# Nanobody mutations against a nuclear transport factor 2 family protein

The target is a nuclear transport factor 2 family protein from Sphingomonadaceae: MTDEQQISRLRDLYAETFDSRDSAAFAQLFADNGELVVPGGKAFAGHEKLARLVASMPENGSRHIPIDVEVVVEGTAARCRGPYRMEIGETVQTGIYDDTFVRTADGWRIARREIIPEG

The starting nanobody, numbered sequentially along its chain: QVQLVESGGGSVQAGGSLRLSCAASGSTISENIMAWFRQAPGKGREGVAVILANLPGWDAVKGRFTISQDNAKNTLYLQMNSLKPEDTAMYYCAALASDDDFVFSLSEEDYAYWGQGTQVTVSS

Structure prediction before any mutation:
């Protein structure tokens, strides 16, 4: 797989593991010091906090809708900025994921995802 | 010292909609787990929706309620659709005590700050 394909797969796995509450698999998508930044600026950094966040969320039947985005790879770093869409029953949440990625010895990992809600 | 003030309650016929608001002060709602609870007559408080910072929220009523927030106005919302008589209750806005180890909870004992409540009455 190309670097772009590996990174696209990380984005898919983020959605799958989040939606299924597979907290251990979710955390492993991030680099060791990787972080998820929620609206308002709070950061959940590192595998322990990331796994705890996802593990605590109740099951709600959420489903991320796939949206194609362009990935820019520059050596061992990459970035991607694009929309997200999530459906929970008849409710829809949208916004922008502003992502950076890093290539580690074990492959590509999410370095930082910032969630920017539509508003 | 978080202060929470609910509004938007009222009476509505079954099938109708209401939007509740919770104005917060003394803390930034995007830095807290925020929830709506409700208490029907003769029952304990039960969690009905929970959110952190516009991450996908959760509701106990299978998609009929949508929790959201407007960070610029420091205000939490509960959009209630397809209302049923069993939704009749006093609705409370609540905030988890601020710390670095935020986890979602539907247990009222985990919430440190509460509003006074707003009554929702759904007639058949």
């Amino acid at each position: 797989m190309t670097d772009e394909q590996q990174i696209s797969r990380l984005r898919d796995l983020y959605a799958e593991t989040f939606d299924s509450r597979d907290s251990a698999a979710f955390a492993q998508l991030f680099a060791d010091n990787g972080e998820l930044v929620v609206p308002g600026g709070k950061a959940f950094a590192g595998h322990e906090k990331l796994a705890r966040l996802v593990a605590s969320m109740p099951e709600n039947g959420s489903r991320h809708i796939p949206i194609d985005v362009e990935v820019v790879v520059e050596g061992t770093a990459a970035r991607c900025r694009g929309p997200y869409r999530m459906e929970i029953g008849e409710t829809v949440q949208t916004g922008i994921y502003d992502d950076t990625f890093v290539r580690t010895a074990d492959g590509w990992r999410i370095a930082r995802r910032e969630i920017i809600p539509e508003g | 010292q978080v202060q929470l003030v609910e509004s938007g309650g009222g009476s509505v016929q079954a099938g109708g909609s209401l939007r509740l608001s919770c104005a917060a002060s003394g803390s930034t709602i995007s830095e807290n787990i925020m929830a709506w609870f409700r208490q029907a007559p003769g029952k304990g408080r039960e969690g009905v929706a929970v959110i952190l910072a516009n991450l996908p929220g959760w509701d106990a009523v299978k998609g009929r309620f949508t929790i959201s927030q407007d960070n610029a106005k420091n205000t939490l919302y509960l959009q209630m659709n397809s209302l049923k008589p069993e939704d009749t209750a006093m609705y409370y806005c609540a905030a988890l005590a601020s710390d670095d180890d935020f986890v979602f909870s539907l247990s009222e004992e985990d919430y440190a700050y509460w509003g006074q409540g707003t009554q929702v009455t759904v007639s058949s």

Every structure and every verdict on binding here is computed, and none is measured.

## p.Asp101Asn

With p.Asp101Asn, the binder is predicted to bind about as well as before. Its Asp101, in CDR3, forms a salt bridge with Arg52 on a target helix, and asparagine replaces that with a hydrogen bond. A neutral polar partner apparently serves the arginine well enough. The starting design remains the template, meaning the best design so far.

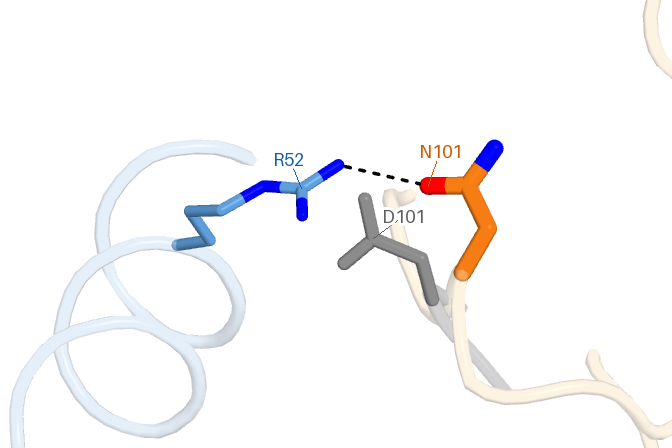
p.Asp101Asn beside target Arg52, with the old side chain gray, the new one orange and the target's residue blue. In every panel, a dashed line is a polar contact in that particular model; the text goes by what most predictions agree on, which may be fewer bonds.

## p.Ala53Leu, p.Leu55Met and p.Asp100Trp

Swapping in these three is expected to leave a weaker binder. In the template's CDR2, Ala53 touches target Val38 and Pro39, and Leu55 also meets Val38, while CDR3's Asp100 pairs with target Lys42. The candidate cannot be placed reliably. Crowding near Val38 or the lost salt bridge could be responsible, but the mutations are not separated.

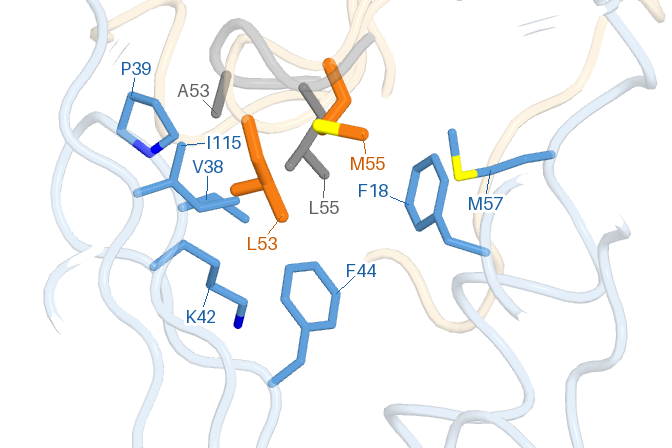
p.Leu55Met and p.Ala53Leu laid onto the earlier design's pose, near target Val38, Pro39 and Phe44.

## p.Gly57Ala, p.Asp99Gly and p.Phe104Ser

Relative to the template, this trio is predicted to be detrimental to binding. Binder Gly57 makes a backbone hydrogen bond to target Asn60, and binder Asp99 only grazes target Lys42. CDR3's Phe104 lies across target Leu53, Ser56, Met57 and Pro58. No dependable complex emerges. Small, polar serine would cover that largely greasy patch poorly, though both glycine changes could also disturb the loops.

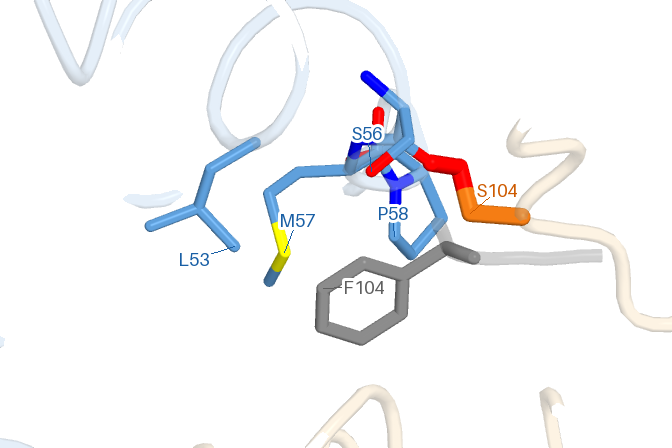
p.Phe104Ser with target Leu53, Ser56, Met57 and Pro58.

## p.Ser30Thr, p.Leu52Gln and p.Asp101Asn

The prediction is that these mutations weaken binding. CDR1's Ser30 hardly reaches target Pro39 and Gly40, whereas CDR2's Leu52 rests against Phe44 on a target strand. The new binding mode is uncertain. Since p.Asp101Asn is tolerated alone, I suspect the polar glutamine facing that aromatic ring, although nothing isolates it.

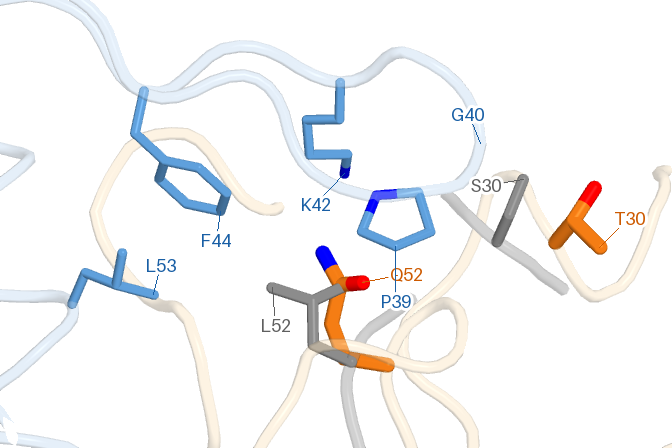
p.Leu52Gln and p.Ser30Thr near target Pro39, Gly40 and Phe44.

## p.Leu52Thr, p.Asn54Ile and p.Phe102Trp

As for this set, the binder ends up binding worse in the prediction. Its Leu52 and Phe102 both lean on target Phe44, with Phe102 also against target Lys42, while binder Asn54 skims target Pro39, Gln93 and Pro117. The candidate finds no convincing position. Shrinking one Phe44 partner while enlarging the other may spoil their fit.

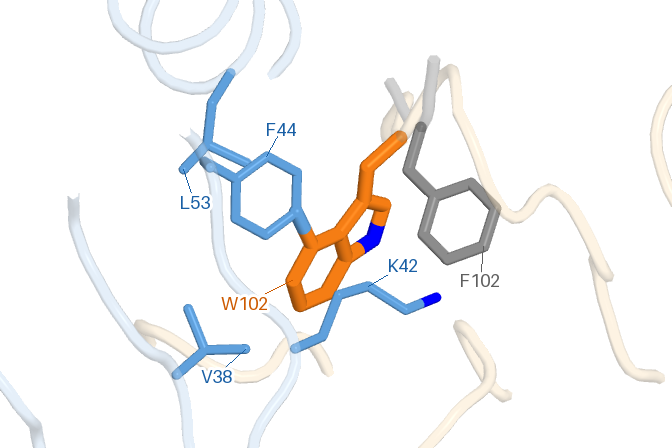
p.Phe102Trp with target Val38, Lys42, Phe44 and Leu53.

## p.Leu106Met

Swapping in p.Leu106Met should, by prediction, leave an equally good binder. CDR3's Leu106 just brushes Pro58 in a target loop. The longer, flexible methionine settles against it, and binder Asn54 gains contact with target Pro117. These additions bring no clear benefit, so the template stays.

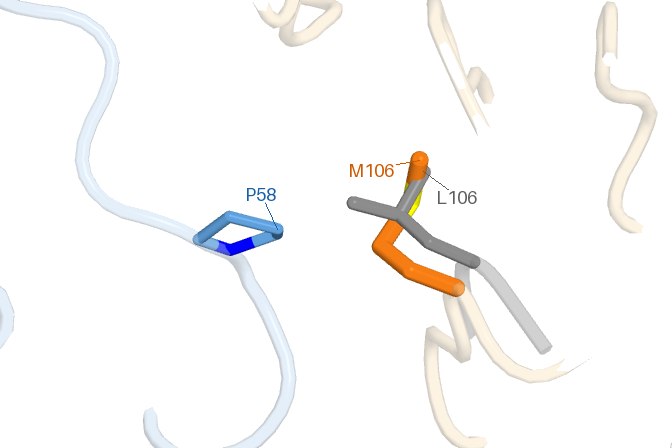
p.Leu106Met beside target Pro58.

## p.Trp58Tyr, p.Phe104Val and p.Asp110Glu

This combination is predicted to hurt binding relative to the template. CDR2's Trp58 sits against target Pro58 and Asn60 and hydrogen-bonds to the backbone of target Glu59. Binder Phe104 shares that proline, while binder Asp110 has no lasting contact. The complex is too uncertain to read. Trimming two large side chains together may leave this target loop poorly supported in the present template.

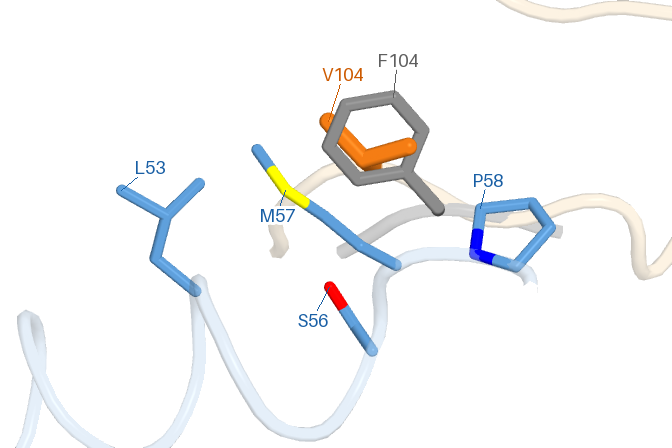
p.Phe104Val with target Leu53, Ser56, Met57 and Pro58.

## p.Phe102Tyr

The expectation is that p.Phe102Tyr leaves binding essentially unchanged. Binder Phe102 contacts target Lys42 and Phe44, and tyrosine keeps only the lysine. The added hydroxyl seems to buy nothing, and the mutation is not carried forward.

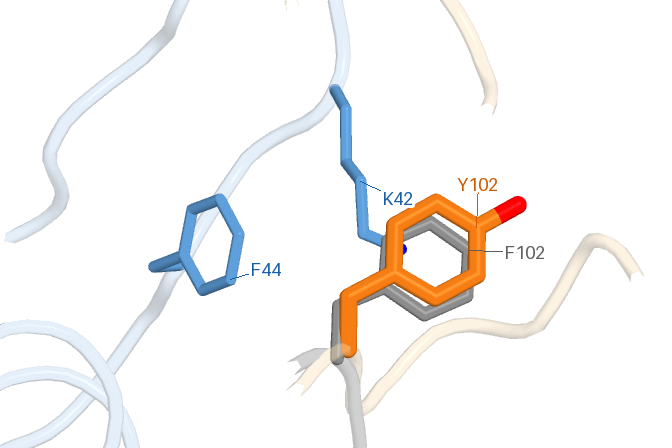
p.Phe102Tyr with target Lys42 and Phe44.

## p.Ser30Gly, p.Leu55Ile and p.Phe104Leu

With these three, the binder ends up with poorer predicted binding. Its Ser30 is peripheral, but Leu55 touches target Val38, and Phe104 covers target Leu53 and Ser56 through Pro58. Both replacements at those contacts stay hydrophobic, so shape may matter as well as greasiness. Without a trustworthy pose, the cause remains open.

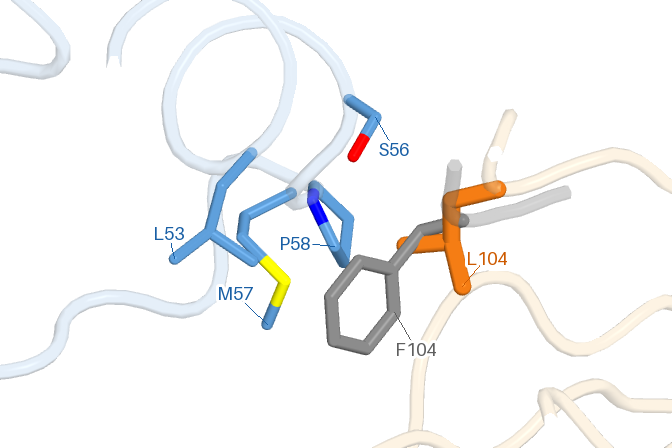
p.Phe104Leu with target Leu53, Ser56, Met57 and Pro58.

## p.Ile33Val, p.Leu52Tyr and p.Trp58Tyr

Swapping in this group is predicted to give a stronger binder. CDR1 position 33 has no stable target contact either way. Binder Tyr52 keeps leucine's contact with target Phe44, now offering an aromatic ring, while binder Tyr58 gives up tryptophan's contacts and only grazes target Glu59.

The rest of CDR2 adjusts. Its Asn54 and Pro56 gain backbone hydrogen bonds to target Gln93 and Asn60, respectively, and its Leu55 trades target Val38 for Met57. Binder Ala53 loses target Pro39, and binder Pro56 loses target Phe18. The benefit may come from this reseating of the loop, with no single mutation earning the credit. All three enter the template.

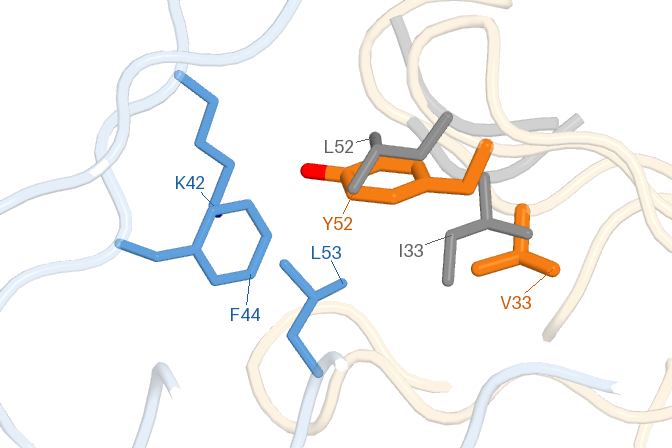
p.Leu52Tyr and p.Ile33Val, with target Lys42, Phe44 and Leu53.

## p.Phe102Ile

Relative to the new template, p.Phe102Ile is predicted to be beneficial for binding. Isoleucine touches the same target residues as phenylalanine, Lys42 and Phe44, so the contacts alone do not explain the gain. A compact, branched side chain may fit better now that binder Tyr52 shares that surface. The mutation joins the template.

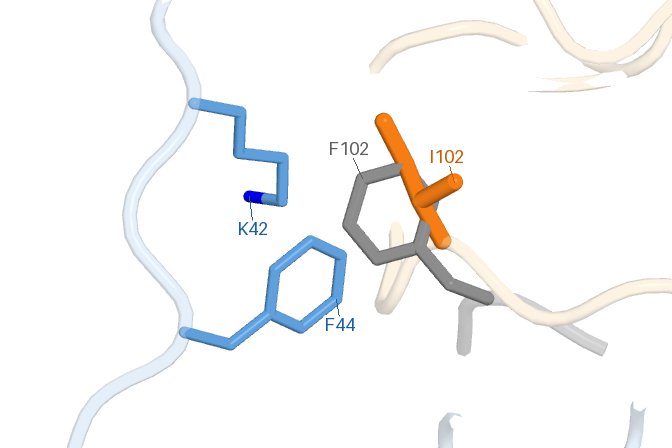
p.Phe102Ile with target Lys42 and Phe44.

## p.Pro56Ile

The prediction is that p.Pro56Ile greatly weakens binding. CDR2's Pro56 touches target Ile88 and makes a backbone hydrogen bond to target Asn60. Isoleucine keeps both and adds target Gln93, while framework Thr66 gains contact with target Thr91.

Elsewhere, binder Asn54, Leu55 and Phe104 lose target Pro39, Phe18 and Pro58, respectively. In this template, replacing the rigid proline seems to unsettle the surrounding packing, despite the local gains.

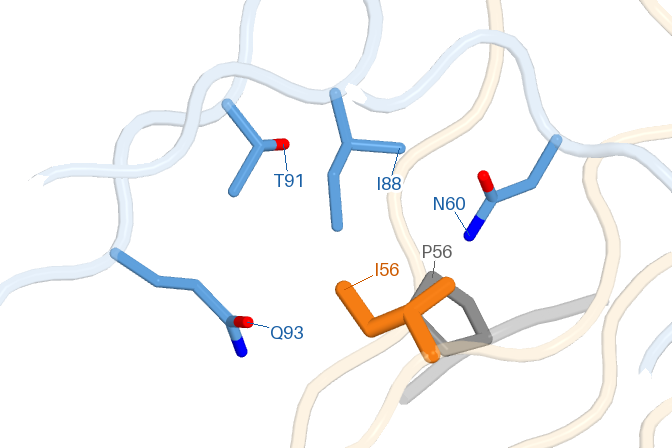
p.Pro56Ile with target Asn60, Ile88, Thr91 and Gln93.

## p.Val103Leu

As for p.Val103Leu, the binder ends up binding far worse in the model. CDR3's Val103 lies against Arg52 and Ser56 on a target helix, but leucine meets target Val38 instead, and the binder shifts. Its Tyr52 trades target Phe44 for Lys42, and its Ala53 and Asn54 lose target Val38 and Pro39. The longer side chain probably does not fit valine's place against the helix.

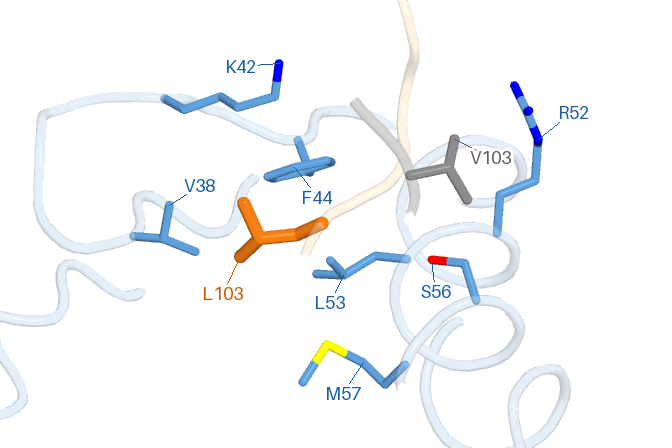
p.Val103Leu with target Val38, Arg52 and Ser56.

## p.Ala53Lys, p.Val103Leu and p.Phe104Val

Swapping in these three is expected to leave a much weaker binder. They alter binder Ala53's contact with target Val38 and both CDR3 residues that meet target Ser56, and no reliable arrangement results. Because p.Val103Leu is already damaging alone, this says little about the other two.

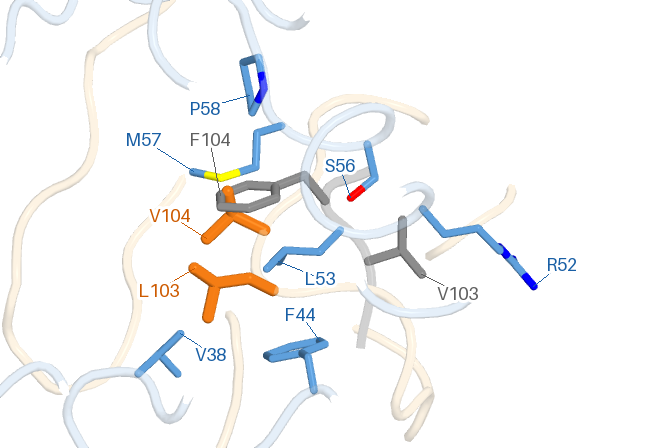
p.Phe104Val and p.Val103Leu near target Arg52, Leu53, Ser56 and Met57.

## p.Ala53Lys

On its own, p.Ala53Lys is predicted to be highly detrimental relative to the template. Binder Ala53 places just a methyl group against target Val38, and with lysine the complex is no longer modelled with confidence. A long, charged side chain probably suits this close, nonpolar contact badly. The earlier candidate with leucine here also points toward limited room, though it carries other mutations.

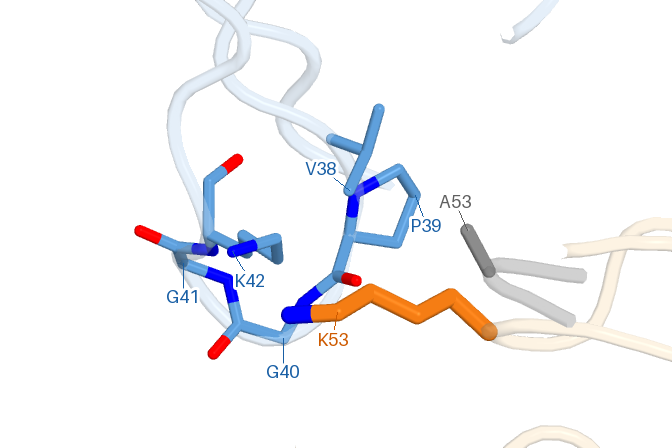
p.Ala53Lys laid onto the earlier design's pose, near target Val38, Pro39 and Lys42.

## p.Leu55His

The expectation is that p.Leu55His weakens binding. Binder Leu55 nestles against target Phe18 and Met57, whereas histidine lies against target Pro39 and Pro117 in a shifted pose. Binder Tyr52 leaves target Phe44 for Pro39 and Gly40, and binder Ala53 and Asn54 lose target Val38 and Pro39. The polar ring appears to be a poor substitute at leucine's hydrophobic site.

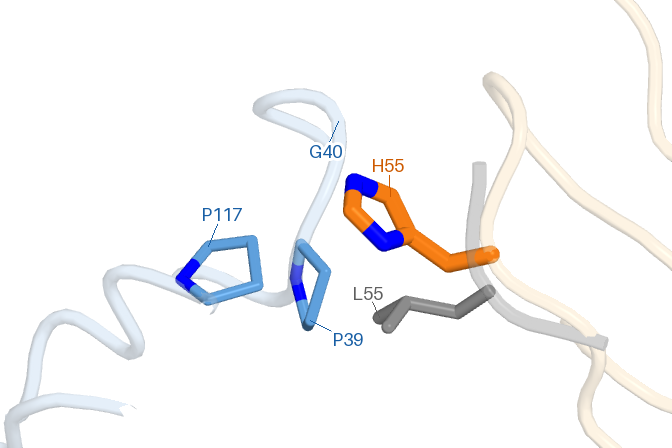
p.Leu55His with the old binder laid onto the new pose, showing target Pro39, Gly40 and Pro117.

## p.Pro56Ile, p.Leu96Tyr and p.Phe104Val

With this trio, the binder ends up with better predicted binding. Its Ile56 keeps the backbone hydrogen bond to target Asn60 but drops target Ile88, and CDR3 position 96 makes no persistent contact either way. Binder Val104 retains target Leu53, Met57 and the backbone hydrogen bond to Ser56. It loses packing against target Ser56 and Pro58 but adds a hydrogen bond between its own backbone and that of Met57.

Binder Tyr52 trades target Val38 for Lys42, which binder Ile102 releases, while binder Asn54 and Leu55 gain target Ile115 and Val38. The smaller valine may let the backbones approach more closely. Yet it also appears in two poorer candidates, and p.Pro56Ile alone is strongly unfavorable, so the benefit seems to depend on the combination. All three are kept.

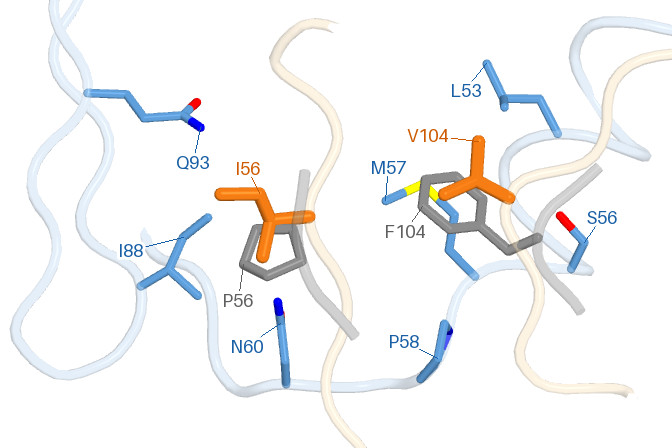
p.Phe104Val and p.Pro56Ile with target Leu53, Ser56, Met57 and Asn60.

## The resulting design

The best design carries p.Ile33Val, p.Leu52Tyr, p.Pro56Ile, p.Trp58Tyr, p.Leu96Tyr, p.Phe102Ile and p.Phe104Val. It is predicted to bind far better than the start, with moderate confidence in the modelled interface.

Its sequence is: QVQLVESGGGSVQAGGSLRLSCAASGSTISENVMAWFRQAPGKGREGVAVIYANLIGYDAVKGRFTISQDNAKNTLYLQMNSLKPEDTAMYYCAAYASDDDIVVSLSEEDYAYWGQGTQVTVSS

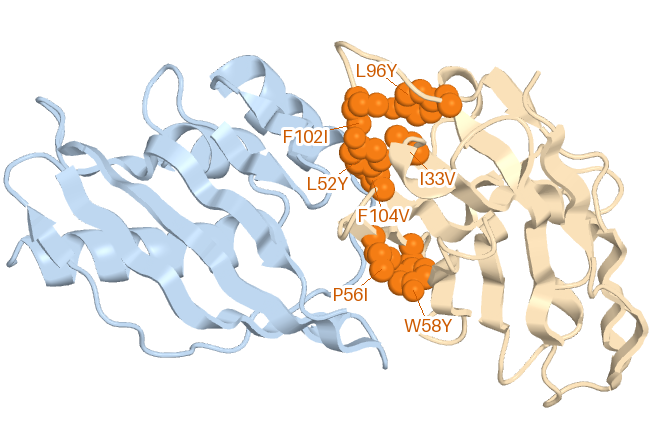
The whole final complex, with the target pale blue, the binder pale orange and side chains that differ from the start as orange spheres.

## What this target wants

The predictions favor closely fitted hydrophobic contacts from CDR2 and CDR3. Binder Leu55 is central, finally touching target Phe18, Val38, Phe44, Leu53 and Met57. Beside it, binder position 53 favors a small alanine against target Val38 and Pro39. Target Phe44 is best served by the binder's aromatic Tyr52 together with its branched Ile102.

Along the target helix, the predictions favor compact valine at binder position 103 and a hydrogen-bonding partner for target Arg52 at binder position 101, where charge appears optional. Binder position 104 seems to want a hydrophobic side chain facing target Leu53 and Met57, with valine favored only alongside Ile56 and Tyr96. Backbone hydrogen bonds from binder positions 54, 56 and 104 reach target Gln93, Asn60, Ser56 and Met57, so loop shape probably matters as much as side-chain chemistry.

The predictions argue against lysine at binder position 53, histidine at 55, leucine at 103, and isoleucine at 56 introduced alone. Polar replacements at binder positions 52 and 104 are also suspect, though seen only in combinations. Extra contacts are no guarantee of better predicted binding, especially when they come at the expense of the existing packing.